Reading a nanobody interface with serralysin

The target, serralysin: MTSSLLSILPVVDDVLFDFAQSDSFWANLETAFGTSYDVVKATELRQQWKSRNFSQLPPIEVLSDEVLGTANGAYSSSKNKIYLSASFLNTASSASIINVILEEIGHYVDAQINQVDSAGDEGAIFAELVQGNSLDVATLDALRGENDQTTIIINGESIQVEQADFTGTPGNDNITGTSGDDNISGLDGNDTLSGLGGKR

The starting binder, a nanobody: EVQLVESGGGLVQPGGSLTLSCAASGFKNGRLVAAWYRQAPGKKRELVAGITLAGTASYMDSVKGRFTISRDNAKNSVYLQMNSLRAEDTAVYYCAAAGVGPGGEDYWGQGTLVTVSS

Co-folded model of the target and the binder:
Amino acid sequence: MTSSLLSILPVVDDVLFDFAQSDSFWANLETAFGTSYDVVKATELRQQWKSRNFSQLPPIEVLSDEVLGTANGAYSSSKNKIYLSASFLNTASSASIINVILEEIGHYVDAQINQVDSAGDEGAIFAELVQGNSLDVATLDALRGENDQTTIIINGESIQVEQADFTGTPGNDNITGTSGDDNISGLDGNDTLSGLGGKR
Amino acid sequence: EVQLVESGGGLVQPGGSLTLSCAASGFKNGRLVAAWYRQAPGKKRELVAGITLAGTASYMDSVKGRFTISRDNAKNSVYLQMNSLRAEDTAVYYCAAAGVGPGGEDYWGQGTLVTVSS
Repeated sequence: MTSSLLSILPVVDDVLFDFAQSDSFWANLETAFGTSYDVVKATELRQQWKSRNFSQLPPIEVLSDEVLGTANGAYSSSKNKIYLSASFLNTASSASIINVILEEIGHYVDAQINQVDSAGDEGAIFAELVQGNSLDVATLDALRGENDQTTIIINGESIQVEQADFTGTPGNDNITGTSGDDNISGLDGNDTLSGLGGKR
Repeated sequence: EVQLVESGGGLVQPGGSLTLSCAASGFKNGRLVAAWYRQAPGKKRELVAGITLAGTASYMDSVKGRFTISRDNAKNSVYLQMNSLRAEDTAVYYCAAAGVGPGGEDYWGQGTLVTVSS
């Protein structure tokens, strides 16, 4: 799984590069992060990705479940770090890992371009949009109503983070969505409302 | 087609002021994320200021407090008020609009020259 991370990160870079090249970049940015963002910083970010400069992305640190609990990943703006669950990396599909990393990058983008954290799970919205998916109104409303902020303790220090739960379902978190499902990433793997009836 | 037309450039003394205007046409309402860039002779084009559709302005550090970007959505126009001008502000200034084409394409004006010289 750790060697899988080495093969996954170039795919994440390609997704971000393609997004920065896309005609829908600004529309999707507004959908995820609202309309009051810093255009200068957003333009600089777009130009970095269009030139395949990913050196400013937050580094990834792998943590145990004792630290992350049930979350698959987290982002701290104060540390500018992405945290990933070791058990998630060991059990999840490549597509699920890519999605979680993209969600944490979405939180990084929000921290870069907005003075006030965007409402809801802007990282999850970002992750869907940069992968070329559309979100219907009901899904957008649900994600905008989520609270994904929490505090974790690393080496005795309390750090506020925004977490990536697969599916983002309140109170119904599942580390992998569905165990044993090879096809769960991005489509269904959720134990959420969509997973309760199978697919919605 | 989207067209951007800048105006208001010219020669001005240090400490003076100019207002640049950018009139936009050929796009559907409301999706204009606009920016001003500048390019001095022999230098790369650099982003100066940007403004969202909602009117949220942002600036590069060297112009904060001296330049003000604004927009008039009814006229599809974007403005750059430049005060306390310095010799290093001498450049061709370009209006750019993002997200105004059918697929969110970026568009550029032809540029307007600002010369700050005694």

The site combines helical target residues, including W26, V39, V40, T43 and R46, with a loop running from T35 to D38. At the start, the binder's V33 and A98 rest against target W26, its CDR2 follows the loop, and its framework residue L47 meets target V40 and T43. Numbering is sequential along each chain and follows no antibody scheme.

All structures and outcomes here are computed, and none has been checked by experiment. Each step adds mutations to the baseline, the best design so far, and is compared with it.

What does G103→A/G104→Y do in the binder's CDR3?

Prediction: Binding is much weaker. Beforehand, G103 has no steady contact and G104 only grazes target D23. The variant cannot be placed reliably, so its contacts offer no explanation. The loop may lack room for tyrosine, or may need the flexibility of glycine.

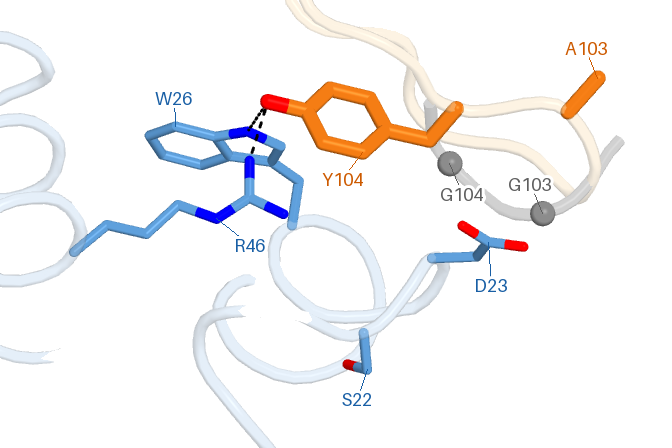
G103→A/G104→Y near target D23, W26 and R46, with old side chains in gray, new ones in orange and target residues in blue. Only one of the repeated predictions is pictured each time, with dashes for its possible hydrogen bonds; the description keeps to bonds found in a majority of the models.

How does the binder fare with G50→R/A54→L, both in CDR2?

Prediction: The modelled interaction gets far weaker. In the baseline, G50 lies at the edge of target V39 and V40, while A54 rests on target T35. No dependable binding arrangement emerges afterward. A long, charged arginine plausibly fits badly beside the valines, though the leucine may share the blame.

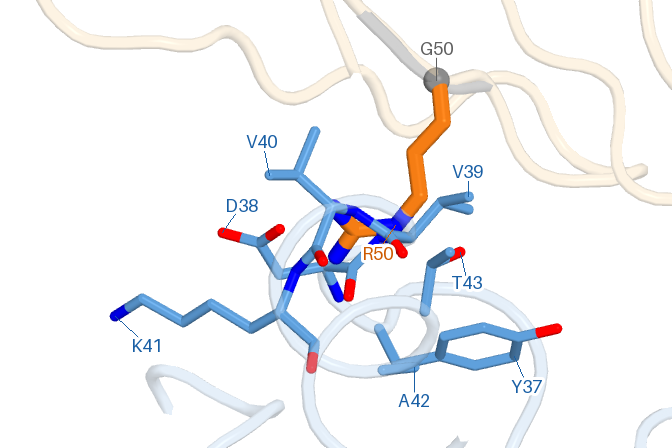
G50→R overlaid on the earlier design's pose, beside target D38, V39, V40 and T43.

What follows from V33→I/A54→Y, in CDR1 and CDR2?

Prediction: This pair is expected to reduce affinity. Binder V33 nestles against target W26 and V39, and A54 against target T35. Both mutations add bulk where the surfaces already meet, so crowding is a reasonable guess, but the variant's position is too uncertain to show it.

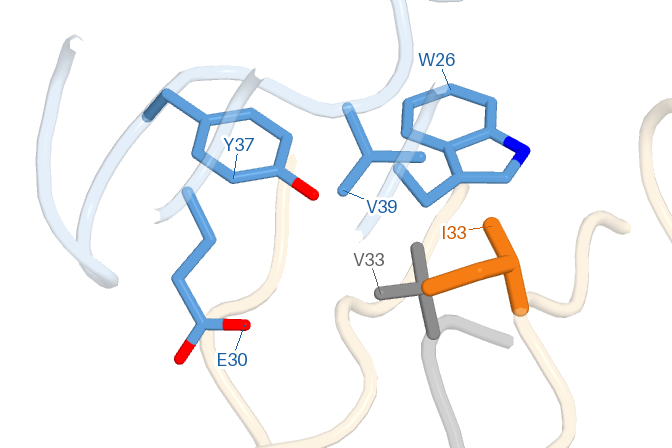
V33→I among target W26, E30, Y37 and V39.

Suppose CDR2 takes T56→L/Y59→M instead?

Prediction: Computed binding weakens sharply, and the starting design remains the baseline. There, T56 lies against target S36 and Y59 brushes target V40. Each mutation swaps a hydroxyl-bearing side chain for a nonpolar one, but without a trustworthy model of the new complex, the cause stays open.

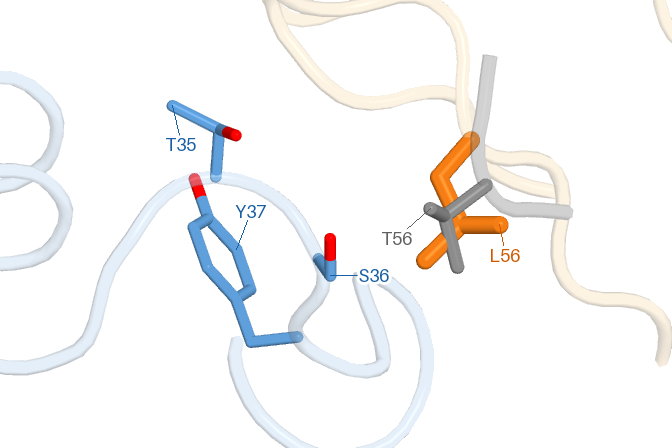
T56→L beside target T35, S36 and Y37.

What about A57→G/A98→L, which trims CDR2 and enlarges a CDR3 side chain?

Prediction: The modelled interaction gets stronger, and both mutations enter the baseline. Binder residue 98 leans on target W26 before and after, and leucine offers the indole ring more nonpolar surface. Residue 57 has no steady contact in either form, although glycine could help CDR2 settle. Either mutation might supply the gain.

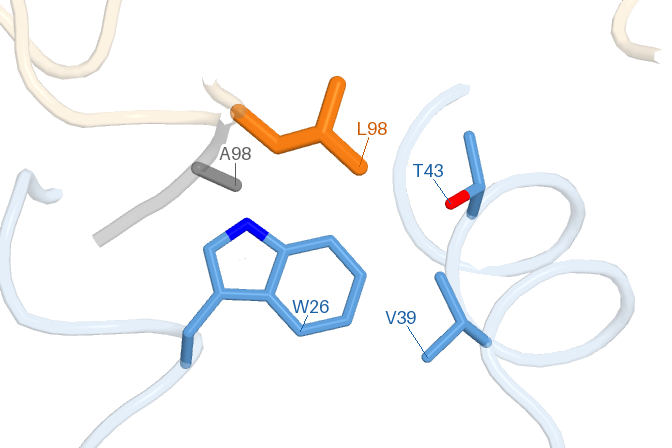
A98→L with target W26, V39 and T43.

How does T52→Y/Y59→H, in CDR2, compare with this baseline?

Prediction: A large drop in affinity is expected. Binder T52 hydrogen bonds to the backbone of target T35 and sits against target Y37 and V39, whereas Y59 only skims target V40. The variant finds no convincing placement. A tyrosine ring may be too large for the space threonine occupies, though the histidine could also matter.

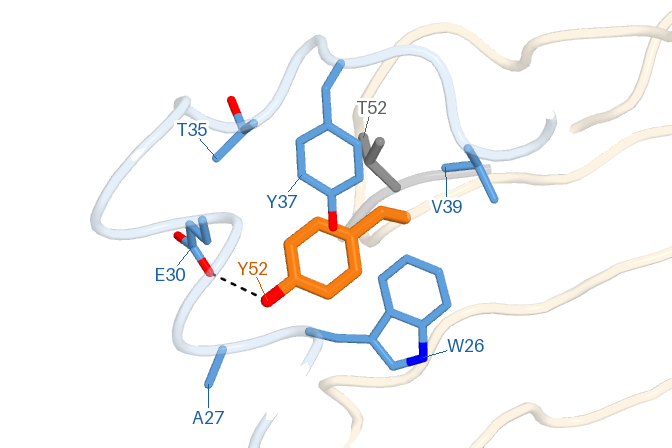
T52→Y amid target W26, E30, T35, Y37 and V39.

What happens with G30→P/T56→Y, in CDR1 and CDR2?

Prediction: Modelled binding is stronger, so the pair is carried forward. Where T56 meets only target S36, Y56 reaches target Y37 as well, suggesting that a broad ring suits this stretch of loop. Binder residue 30 makes no steady contact either way, but proline might contribute by stiffening CDR1.

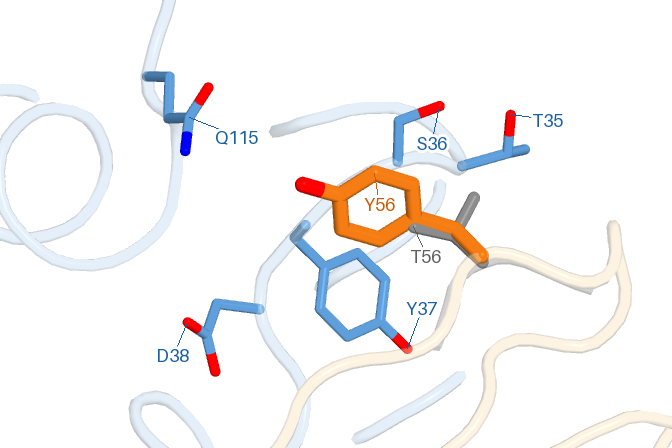
T56→Y alongside target T35, S36, Y37 and D38.

Where does L98→V/E105→W, within CDR3, take the design?

Prediction: The computed interaction gets weaker, and the baseline stands. V98 still touches target W26, and W105 gains contact with target V39 and T43, where E105 has no steady partner. These contacts do not explain the loss, and they show that touching more of the target need not improve a design.

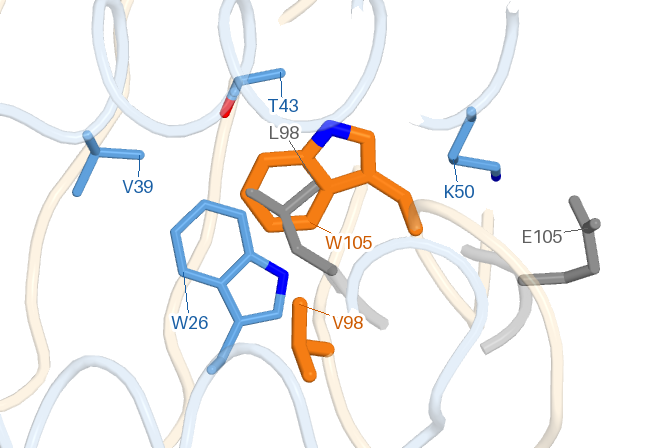
L98→V/E105→W near target W26, V39, T43 and K50.

What is the effect of R31→I/A34→M in CDR1?

Prediction: This step is expected to enhance affinity, and it becomes the baseline. The contacts give no clear reason. Neither R31 nor I31 steadily touches the target, M34 gives up the faint contact of A34 with target V39, and binder S58 loses its hydrogen bond to target D38. An indirect effect on the shape of CDR1 is possible.

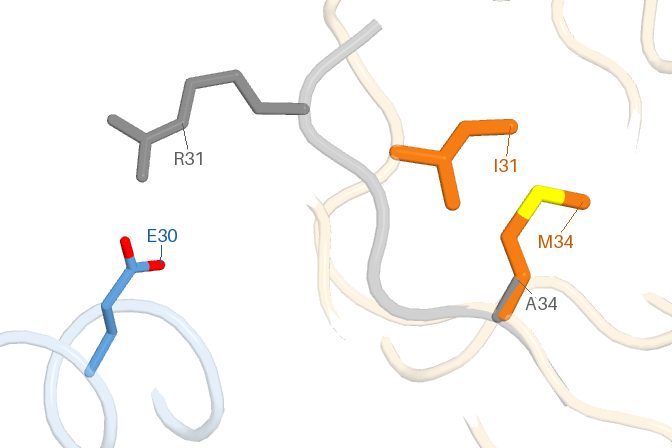
R31→I/A34→M shown with target E30.

How does CDR2 respond to T52→I/A54→D?

Prediction: Expected affinity is about the same, and the pair is not kept. I52 loses threonine's hydrogen bond to the backbone of target T35 but lies against target T35 and Y37. D54 keeps alanine's contact with target T35 and adds a hydrogen bond to it. One bond may offset the other, or a compact, branched shape may be what matters at position 52.

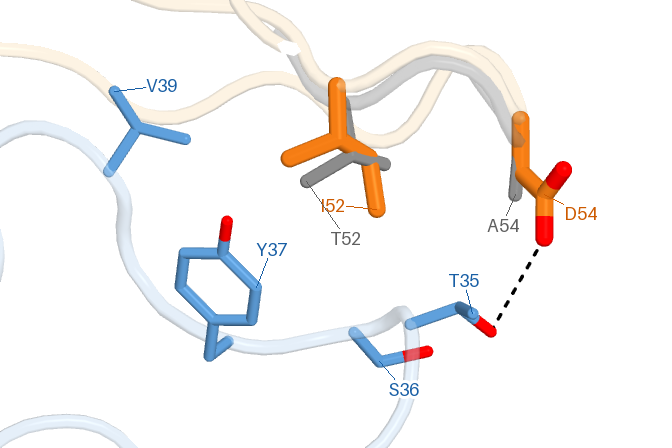
T52→I/A54→D beside target T35, S36, Y37 and V39.

And Y59→N/G104→A, spanning CDR2 and CDR3?

Prediction: The modelled interaction holds roughly level, leaving the baseline in place. Binder residue 59 grazes target V40 in both forms. By now the backbone of G104 hydrogen bonds to target R46, and A104 does likewise, as makes sense for a bond that uses no binder side chain. The bond from S58 to target D38 returns without evident benefit.

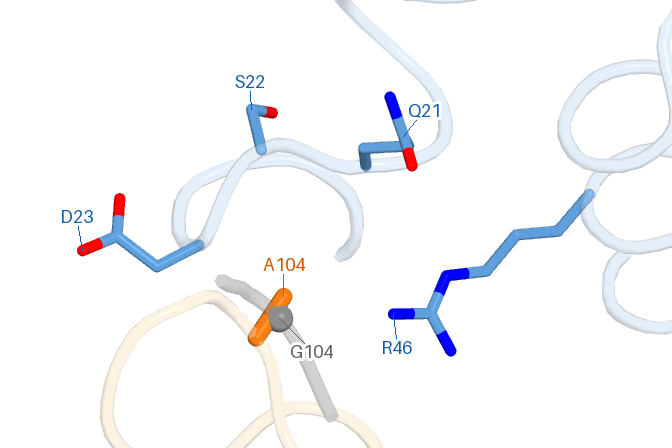
G104→A near target Q21, S22, D23 and R46.

What comes of S58→T/G101→R, in the same two loops?

Prediction: Computed binding hardly changes, so neither mutation is adopted. Like serine, T58 sits against target D38 and hydrogen bonds to the backbone of target V39 and V40, and it adds a bond to D38. The shared hydroxyl probably explains the tolerance. Binder residue 101 only skims target D23, even as a positively charged arginine.

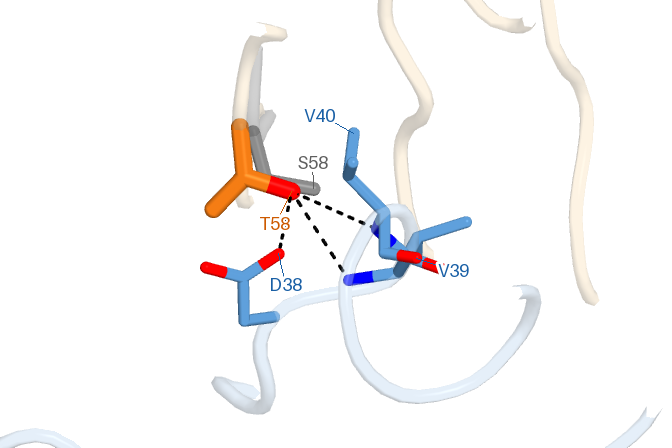
S58→T with target D38, V39 and V40.

What if CDR1 and CDR3 each receive a leucine, through V33→L/G103→L?

Prediction: Modelled binding is much weaker. V33 touches both target W26 and V39, but L33 keeps only W26. Binder L32 also loses its hold on target W26 and A27, and binder L98 parts from W26, although S58 regains its bond to target D38. Residue 103 stays marginal, brushing target D23 but no longer Q21. The pattern suggests that leucine at 33 disturbs the nonpolar cluster around the tryptophan.

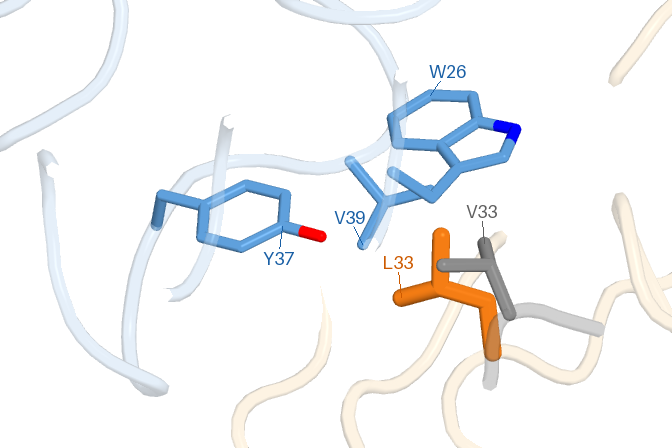
V33→L among target W26, Y37 and V39.

How does T52→K/G99→W, in CDR2 and CDR3, turn out?

Prediction: The pair is expected to reduce affinity greatly. In the baseline, T52 bonds to the backbone of target T35 and rests on target Y37, while G99 lightly touches target D23, W26 and R46. Either larger side chain could crowd the interface, but there is no reliable bound structure to tell them apart.

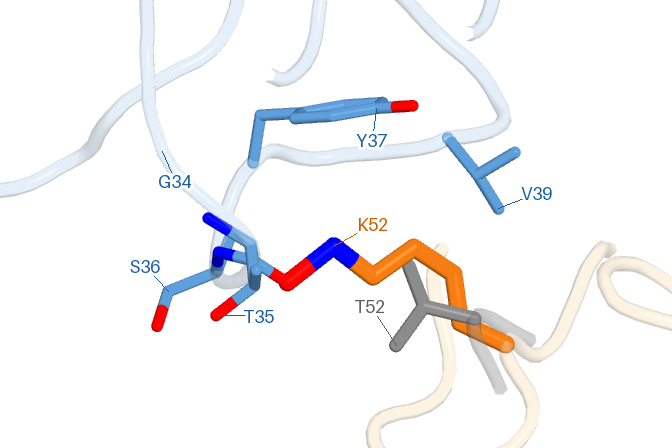
T52→K beside target G34, T35, S36, Y37 and V39.

What does L98→A/G103→N do to CDR3?

Prediction: Expected affinity is essentially unchanged, as is the baseline. A98 still meets target W26, and N103 grazes target Q21 and D23 just as glycine does. Unless asparagine is compensating, leucine's extra bulk matters little here, which cautions against crediting it alone for the earlier gain.

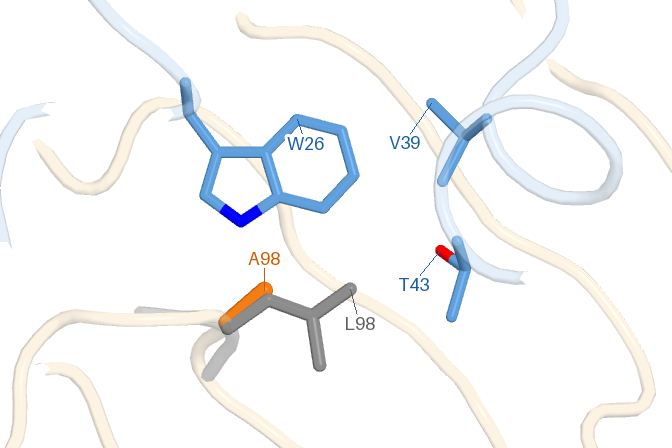
L98→A with target W26, V39 and T43.

What results from G50→I/Y56→S in CDR2?

Prediction: The modelled interaction becomes far weaker. Baseline G50 lies just within reach of target V39 and V40, and Y56 rests on target S36. The variant has no dependable placement. Since both charged and nonpolar replacements at 50 accompany large losses, lack of room is a plausible cause, though removing the ring at 56 may also hurt.

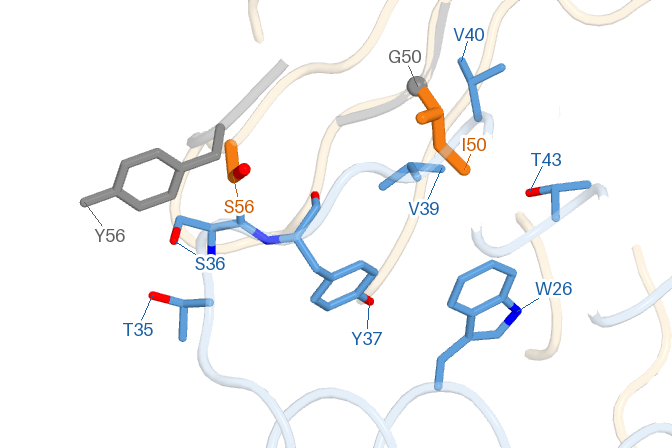
G50→I/Y56→S overlaid on the earlier design's pose, near target S36, Y37, V39 and V40.

The best design overall carries G30→P/R31→I/A34→M/T56→Y/A57→G/A98→L, and its predicted binding is much stronger than that of the start, with a confidently modelled interface.

Its sequence: EVQLVESGGGLVQPGGSLTLSCAASGFKNPILVMAWYRQAPGKKRELVAGITLAGYGSYMDSVKGRFTISRDNAKNSVYLQMNSLRAEDTAVYYCAALGVGPGGEDYWGQGTLVTVSS

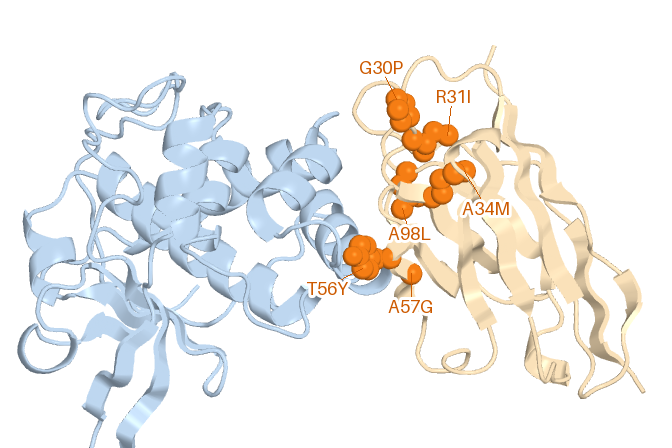
The whole final complex, with the target in pale blue, the binder in pale orange and side chains that differ from the start as orange spheres.

Against this target, the predictions favor a nonpolar cluster around target W26, formed by binder L32, V33 and residue 98. Valine is preferred at 33, while either leucine or alanine can serve at 98. Nearby, framework L47 covers target V40 and T43, and target R46 takes a salt bridge from binder D106 and a backbone hydrogen bond from a small residue at 104.

Along the target loop, the predictions favor a compact, branched side chain at binder position 52, a small one at 54, tyrosine at 56, and a hydroxyl at 58 to meet the backbone of target V39 and V40. Binder P30, I31, M34 and G57 accompany predicted gains without steady contacts of their own.

The changes to avoid appear to be larger residues at binder positions 33 and 50, long or aromatic ones at 52, and bulky rings in place of G99 or G104. Because every mutation comes with a partner, each of these single-position preferences remains an inference.